# Side-chain changes in a minibinder against CoaBC

The target was the coenzyme A biosynthesis bifunctional protein CoaBC from Pseudomonadota, possibly a single domain of it, and the binder was a 63-residue minibinder.

Target sequence: MQRRILLGTTGNIGAKDTIQLVELLALTYDVQVVASTPSLAFFDLATARRMTDVHTDDDDWYTWRQRGDQILHITLRNWADLFVIAPLTANTLGKLVSGICDNLLTTTYRAWQVKSKPLLVAPSMNKYMWEHPLTEKQLELLKSWDVGVIPPREKWLAGGDFGPAAMATPEQIVESVESTLSIHKAP

Starting binder sequence: SEEEEDKAAVENILRFAAERGHSELLEPPLTGEKIKESVKVLEENGVLVFDELVALFEKVAAQ

Predicted starting complex, target first:
């Protein structure tokens, strides 16, 4: 049975890699996407929807919540074998650790069985947010709940380029997914 | 090419902003005023704007 990956994407330039992540993951896994509204600035939703199911707040979450016809965040939680959030912005990191669940992605996280099913995050933020004392404490809190943190790339040292803590490459994220699932494979 | 990839990325960002703000943001040329307005719309919609994103806008505007 093919393993099922839920890819969550949040709103910074790292979300430009969403389509490539879906392409790479879909070589091995069944993939669905939950995209926050801000992430939609960075990739073409129609293109992604030709490849896989992409759930958005406007099309799927707000309509569902008002009608109550389907408990979408529970359906996605039950469907997935692994939840990976890439990019994880500083803003969403704050919501995850404080328990704010105000959209489909954060509500699915809030319902996630963090000790039973693997959850991975790939942080992406500017240097100043990365170096803020909250970031370390918030990531350590996630790690204490058995959330895997895929380390961001540090590009600002090479050639004097002042960059953020850039999201791990699509290849690194896929490798982390594969590695994590191999550990959670045995009955 | 890198220039074509940059233009496509900026076009997608401008489309997002134009849908939530002023439709003229998509119309050439990409001026400093349009960049400022696009950043404002992005921030109002929860996008975290980095120096890298502003630099991308400016790079494309100079083309």
């Amino acid at each position: 049975m093919q393993r099922r990956i839920l890819l969550g994407t949040t709103g910074n330039i790292g979300a430009k890699d969403t389509i490539q992540l879906v392409e790479l993951l879909a070589l091995t896994y069944d993939v669905q996407v939950v995209a926050s509204t801000p992430s939609l600035a960075f990739f073409d939703l129609a293109t992604a929807r030709r490849m896989t199911d992409v759930h958005t707040d406007d099309d799927d979450w707000y309509t569902w919540r008002q009608r109550g016809d389907q408990i979408l965040h529970i359906t996605l939680r039950n469907w997935a074998d692994l939840f990976v959030i890439a990019p994880l912005t500083a803003n969403t990191l704050g919501k995850l650790v404080s328990g704010i669940c105000d959209n489909l992605l954060t509500t699915t996280y809030r319902a996630w069985q963090v000790k039973s099913k693997p959850l991975l995050v790939a942080p992406s933020m500017n240097k100043y947010m990365w170096e803020h004392p909250l970031t370390e404490k918030q990531l350590e809190l996630l790690k204490s709940w058995d959330v895997g943190v895929i380390p961001p790339r540090e590009k600002w040292l090479a050639g004097g380029d002042f960059g953020p803590a850039a999201m791990a490459t699509p290849e690194q994220i896929v490798e982390s997914v594969e590695s994590t699932l191999s550990i959670h494979k045995a009955p | 090419s890198e220039e074509e990839e940059d233009k496509a990325a900026v076009e997608n960002i401008l489309r997002f902003a134009a849908e939530r703000g002023h439709s003229e943001l998509l119309e050439p040329p990409l001026t400093g005023e349009k960049i400022k307005e696009s950043v404002k719309v992005l921030e109002e919609n929860g996008v975290l704007v980095f120096d890298e994103l502003v630099a991308l806008f400016e790079k494309v505007a100079a083309q």

The site combined helical target residues, including I13, P38, L40, A41 and F42, with loops around G11, T89 and N126. From the binder's first helix, N12, I13 and F16 met the target between T37 and F43. Binder V47 and F50 reached the target from a loop, and E52 and L53 from the third helix.

All structures and all effects on binding described here were computed, not measured. Each trial made one change to the best design so far, called the reference, which was initially the starting sequence.

## Trial 1: L42F

Predicted affinity for the L42F variant went down sharply. Binder L42, in the second helix, had only grazed target A41, and the variant had no reliable bound model. So light a contact hardly explained the loss, though the larger ring may have disturbed the binder's own packing. L42 was kept.

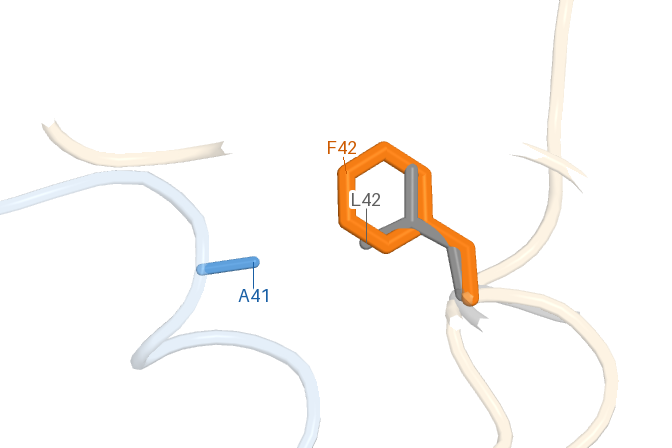
L42F beside target A41, with the old side chain in gray, the new one in orange and the target in blue. The close-ups each come from a single predicted structure, whose polar contacts are dashed; only those that persist from model to model count as bonds in the text.

## Trial 2: R20Y

In the calculations, R20Y appeared to compromise binding. Binder R20, in the first helix, had lightly brushed target T37 and D58, and the tyrosine variant could not be placed with certainty. Removing a positive charge near the acidic D58 may have cost some electrostatic attraction. The reference stood.

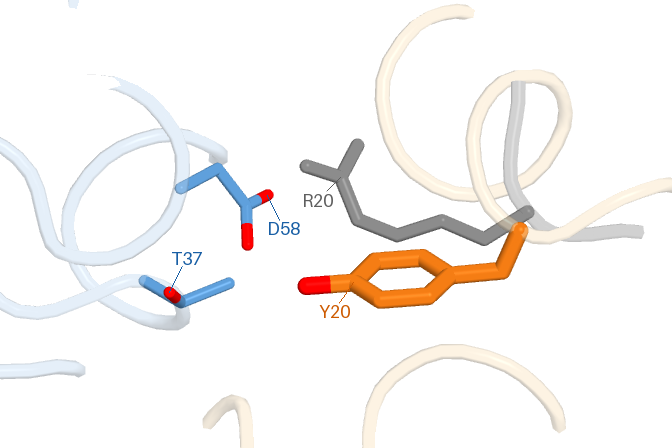
R20Y laid onto the reference pose, near target T37 and D58.

## Trial 3: N12D

Against the reference, the N12D variant ranked lower for predicted binding and was dropped. Binder N12, in the first helix, had hydrogen-bonded to the backbone of target L40, A41 and F43 and rested against F43. No dependable pose emerged for the variant. Aspartate resembles asparagine in shape but lacks its donor amide, so it probably made a poor partner for backbone carbonyls.

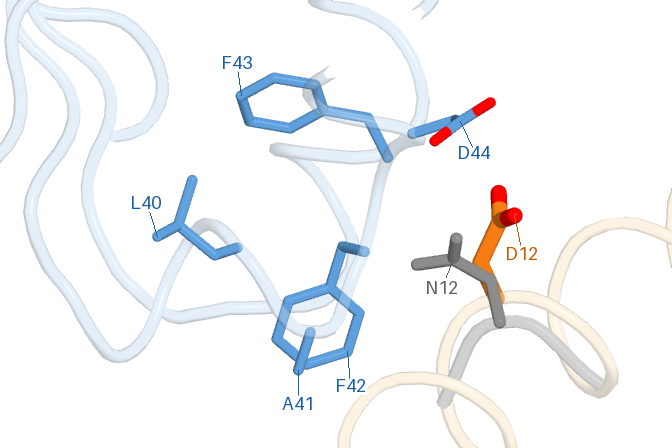
N12D with the target stretch from L40 to D44.

## Trial 4: R20G

Where R20G was made, modelled affinity slipped. Glycine removed the side chain that had skimmed target T37 and D58, and the binding geometry became uncertain. Glycine also tends to destabilize helices, but since tyrosine had fared poorly too, loss of the arginine was the simpler shared explanation. R20 stayed.

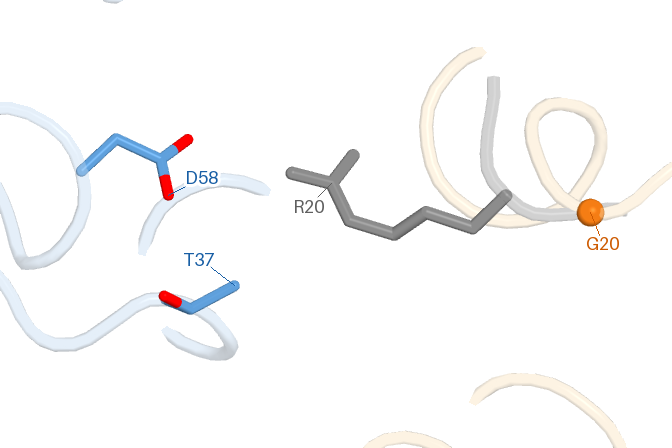
R20G beside target T37 and D58.

## Trial 5: I13P

I13P left the design a much weaker binder by prediction. Binder I13 had lain against target F42, while the variant found no convincing placement. Proline lacks the backbone NH that a helix uses for hydrogen bonding, so it likely distorted the first helix as well as altering a hydrophobic contact. The change was discarded.

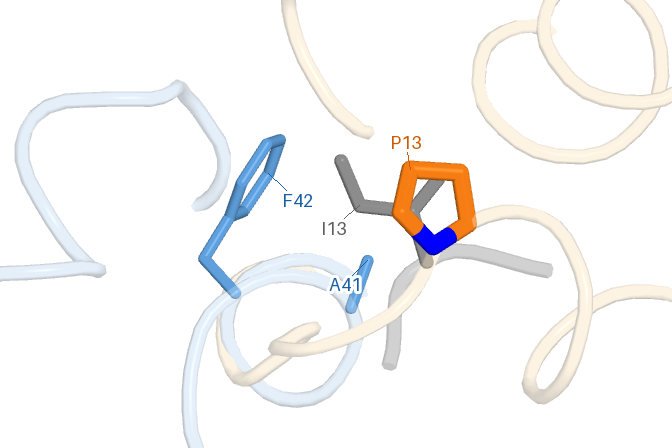
I13P overlaid on the reference pose, with target A41 and F42.

## Trial 6: V47L

V47L was predicted to make the design bind the target worse. Binder V47, in the loop, had nestled against target P38 and F42, and the variant's contacts could not be established. Leucine is also hydrophobic but reaches farther and branches differently, suggesting that shape mattered here. Valine remained.

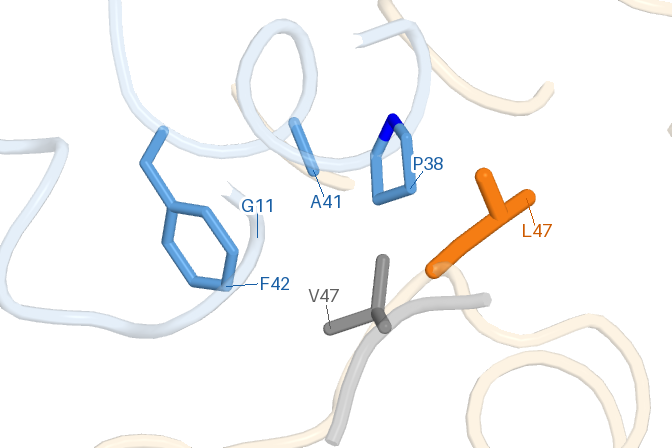
V47L laid onto the reference pose, among target G11, P38, A41 and F42.

## Trial 7: V47D

Computed affinity for the V47D variant fell steeply, and the reference was retained. No trustworthy complex was obtained. Where valine had offered a nonpolar surface to the rings of target P38 and F42, aspartate presumably brought a charge that was costly to bury.

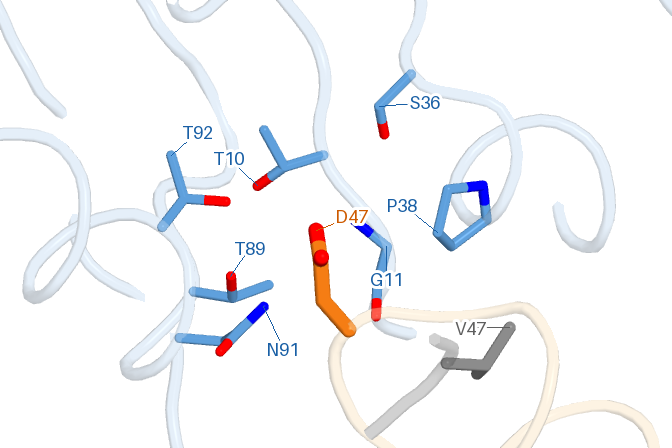
V47D superimposed on the reference pose, near target G11, S36, P38, T89 and N91.

## Trial 8: L53F

In the modelling, L53F appeared to compromise binding severely. Binder L53, in the third helix, had leaned on target F42, and the variant lacked a well-defined pose. Aromatic rings can pair favorably, but this space may have been too tight for a rigid phenylalanine. L53 was kept.

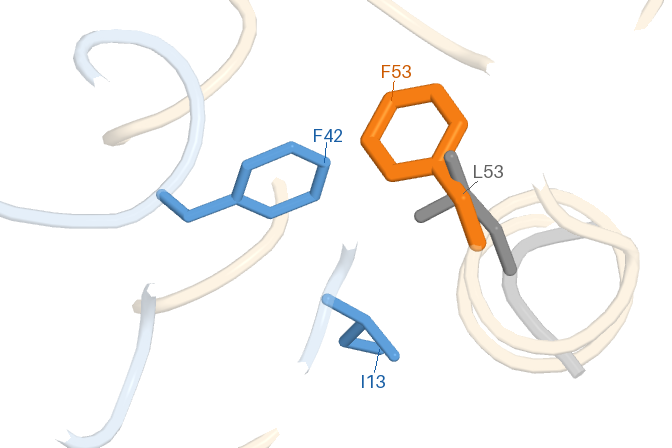
L53F laid onto the reference pose, with target I13 and F42.

## Trial 9: L48T

Compared with the reference, the L48T variant ranked higher for predicted binding. In the binder's loop, L48 had made only glancing contact with target G11, T89, N91 and M129. T48 packed against M129, and its backbone hydrogen-bonded to that of G11.

Elsewhere, binder I13 gained a backbone hydrogen bond with target A41, and binder F50 and L53 gained packing against target I13. The smaller residue may have let the whole binder settle more closely. This variant became the reference.

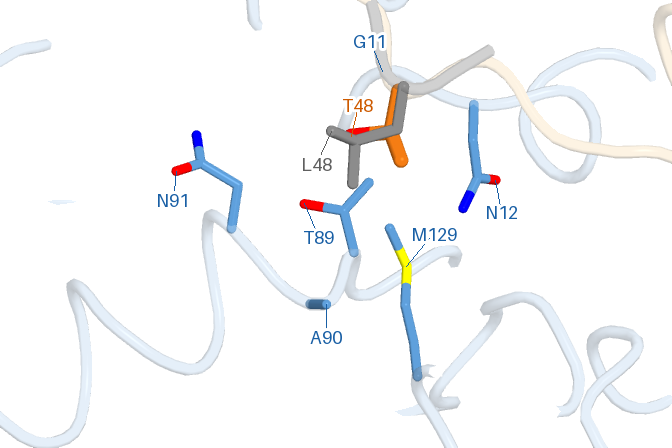
L48T among target G11, T89, A90, N91 and M129.

## Trial 10: V47L with T48 in place

When V47L was made in the new reference, predicted affinity dropped a long way. Leucine preserved valine's contacts with target P38 and F42 and added target G11. However, binder T48 lost its hydrogen bond to G11 and its packing against target M129, and binder F50 lost contact with target N12. The longer side chain seemed to gain its contact by displacing its neighbors in the loop, and it was not carried forward.

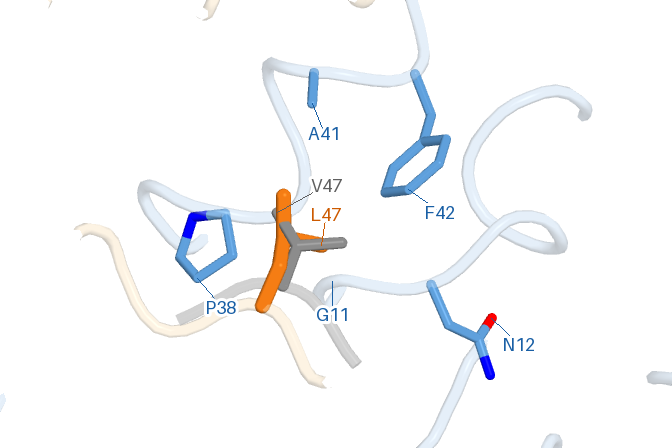
V47L with target G11, N12, P38, A41 and F42.

## Trial 11: F16V

F16V left a far weaker binder in the computation. Binder F16, in the first helix, had covered target L40 and A41, and the variant could not be positioned reliably. Valine was probably too short to replace the ring, and it is also less suited to helices. F16 stayed.

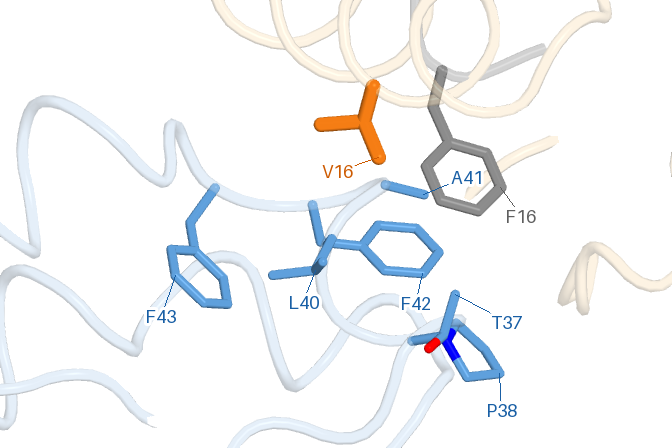
F16V overlaid on the reference pose, near target T37, L40 and A41.

## Trial 12: E52V

By prediction, E52V made the design bind the target much worse. In the reference, E52 on the binder's third helix lay against target I13 and K155 and formed a salt bridge with the lysine. The variant gave no credible bound structure. Valine lacks both glutamate's reach and its charge, and either loss could have mattered. The change was rejected.

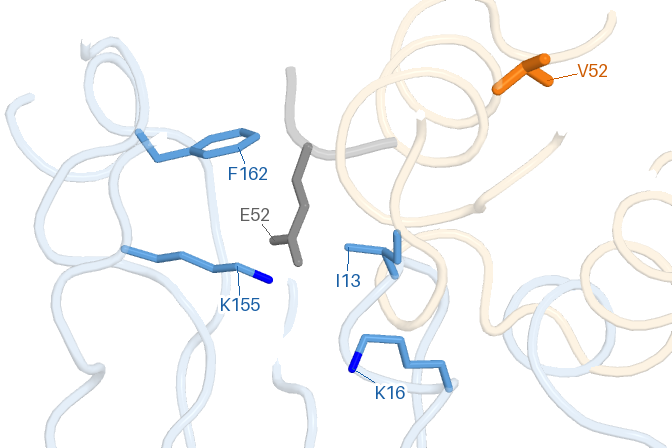
E52V laid onto the reference pose, with target I13, K16, K155 and F162.

## Trial 13: T48E

Predicted affinity for the T48E variant went up greatly. Binder E48 kept the backbone hydrogen bond with target G11 and exchanged packing against target M129 for packing against T89, A90 and N91. It also hydrogen-bonded to the backbone of A90 and N91.

These target residues lie where a loop enters a helix. Backbone NH groups are often free at such places and suit a negatively charged acceptor, which plausibly explained glutamate's advantage over both threonine and leucine. The variant became the reference.

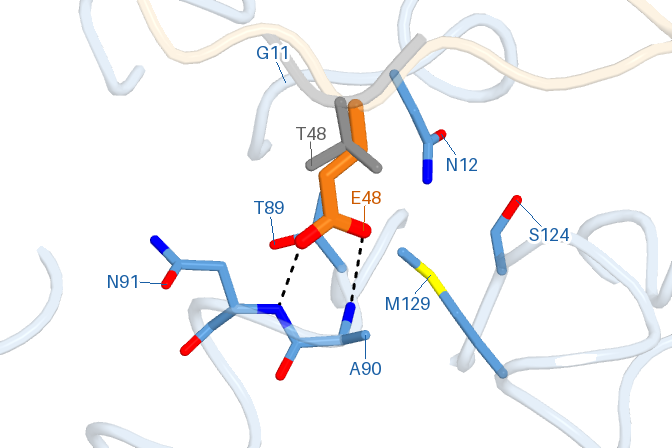
T48E among target G11, T89, A90, N91 and M129.

## Trial 14: A9L

In the calculations, A9L appeared to boost binding. Binder A9, in the first helix, had made no consistent contact with the target, whereas L9 reached target K16 and F42. Binder N12 stopped packing against target F43, but the added nonpolar contact with the lysine's chain and the F42 ring seemingly outweighed that loss. L9 joined E48 in the reference.

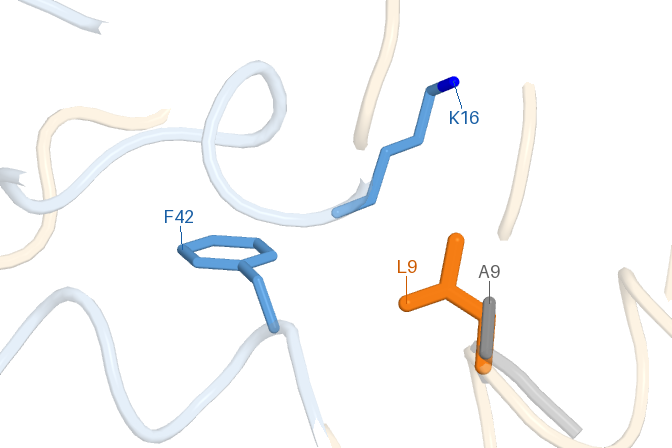
A9L beside target K16 and F42.

## Trial 15: E48T

Set against the reference, the E48T variant ranked lower for modelled binding. Threonine kept the backbone bond with target G11 and touched T89 and M129, but lost the hydrogen bonds to target A90 and N91. A new contact between binder D51 and target L157 evidently did not compensate. This supported the inference that glutamate's hydrogen bonds mattered, and E48 was retained.

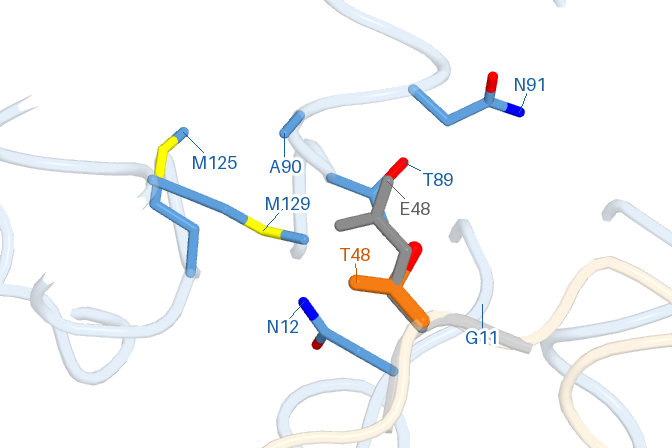
E48T with target G11, T89, A90, N91 and M129.

## The resulting design: A9L/L48E

The best design of the series differed from the start by A9L/L48E. It ranked far above the start for predicted binding, and its interface was modelled with confidence.

Final binder sequence: SEEEEDKALVENILRFAAERGHSELLEPPLTGEKIKESVKVLEENGVEVFDELVALFEKVAAQ

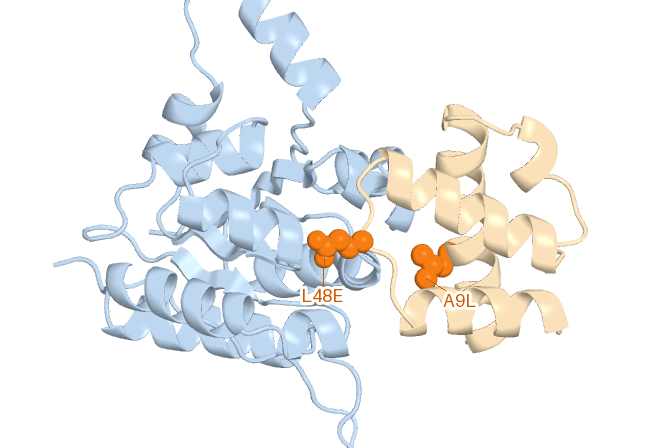
The whole final complex, with the target in pale blue, the binder in pale orange and the A9L/L48E side chains as orange spheres.

## What this target wants from a binder

The predictions favored closely fitted aliphatic side chains around target F42, supplied by binder L9, I13, V47 and L53. Beside them, the ring of binder F16 covered target L40 and A41. Binder F50, E52, L53 and L56 gathered around target I13, with F50 also reaching target N12, M125 and N126, although positions 50 and 56 were never varied.

Among polar residues, the predictions favored partners for the target's backbone: an amide at binder position 12 for L40, A41 and F43, and glutamate at position 48 for A90 and N91. Main-chain hydrogen bonds also joined binder I13 to target A41 and binder E48 to target G11. Binder R20, L42 and E52 outperformed the replacements tried, for less certain reasons. The first two had made only marginal contact, and E52's salt bridge was not among the final model's contacts.

The predictions argued against extra bulk at binder positions 42, 47 and 53, aspartate at 12 or 47, proline at 13, tyrosine or glycine at 20, and shortening 16 or 52 to valine.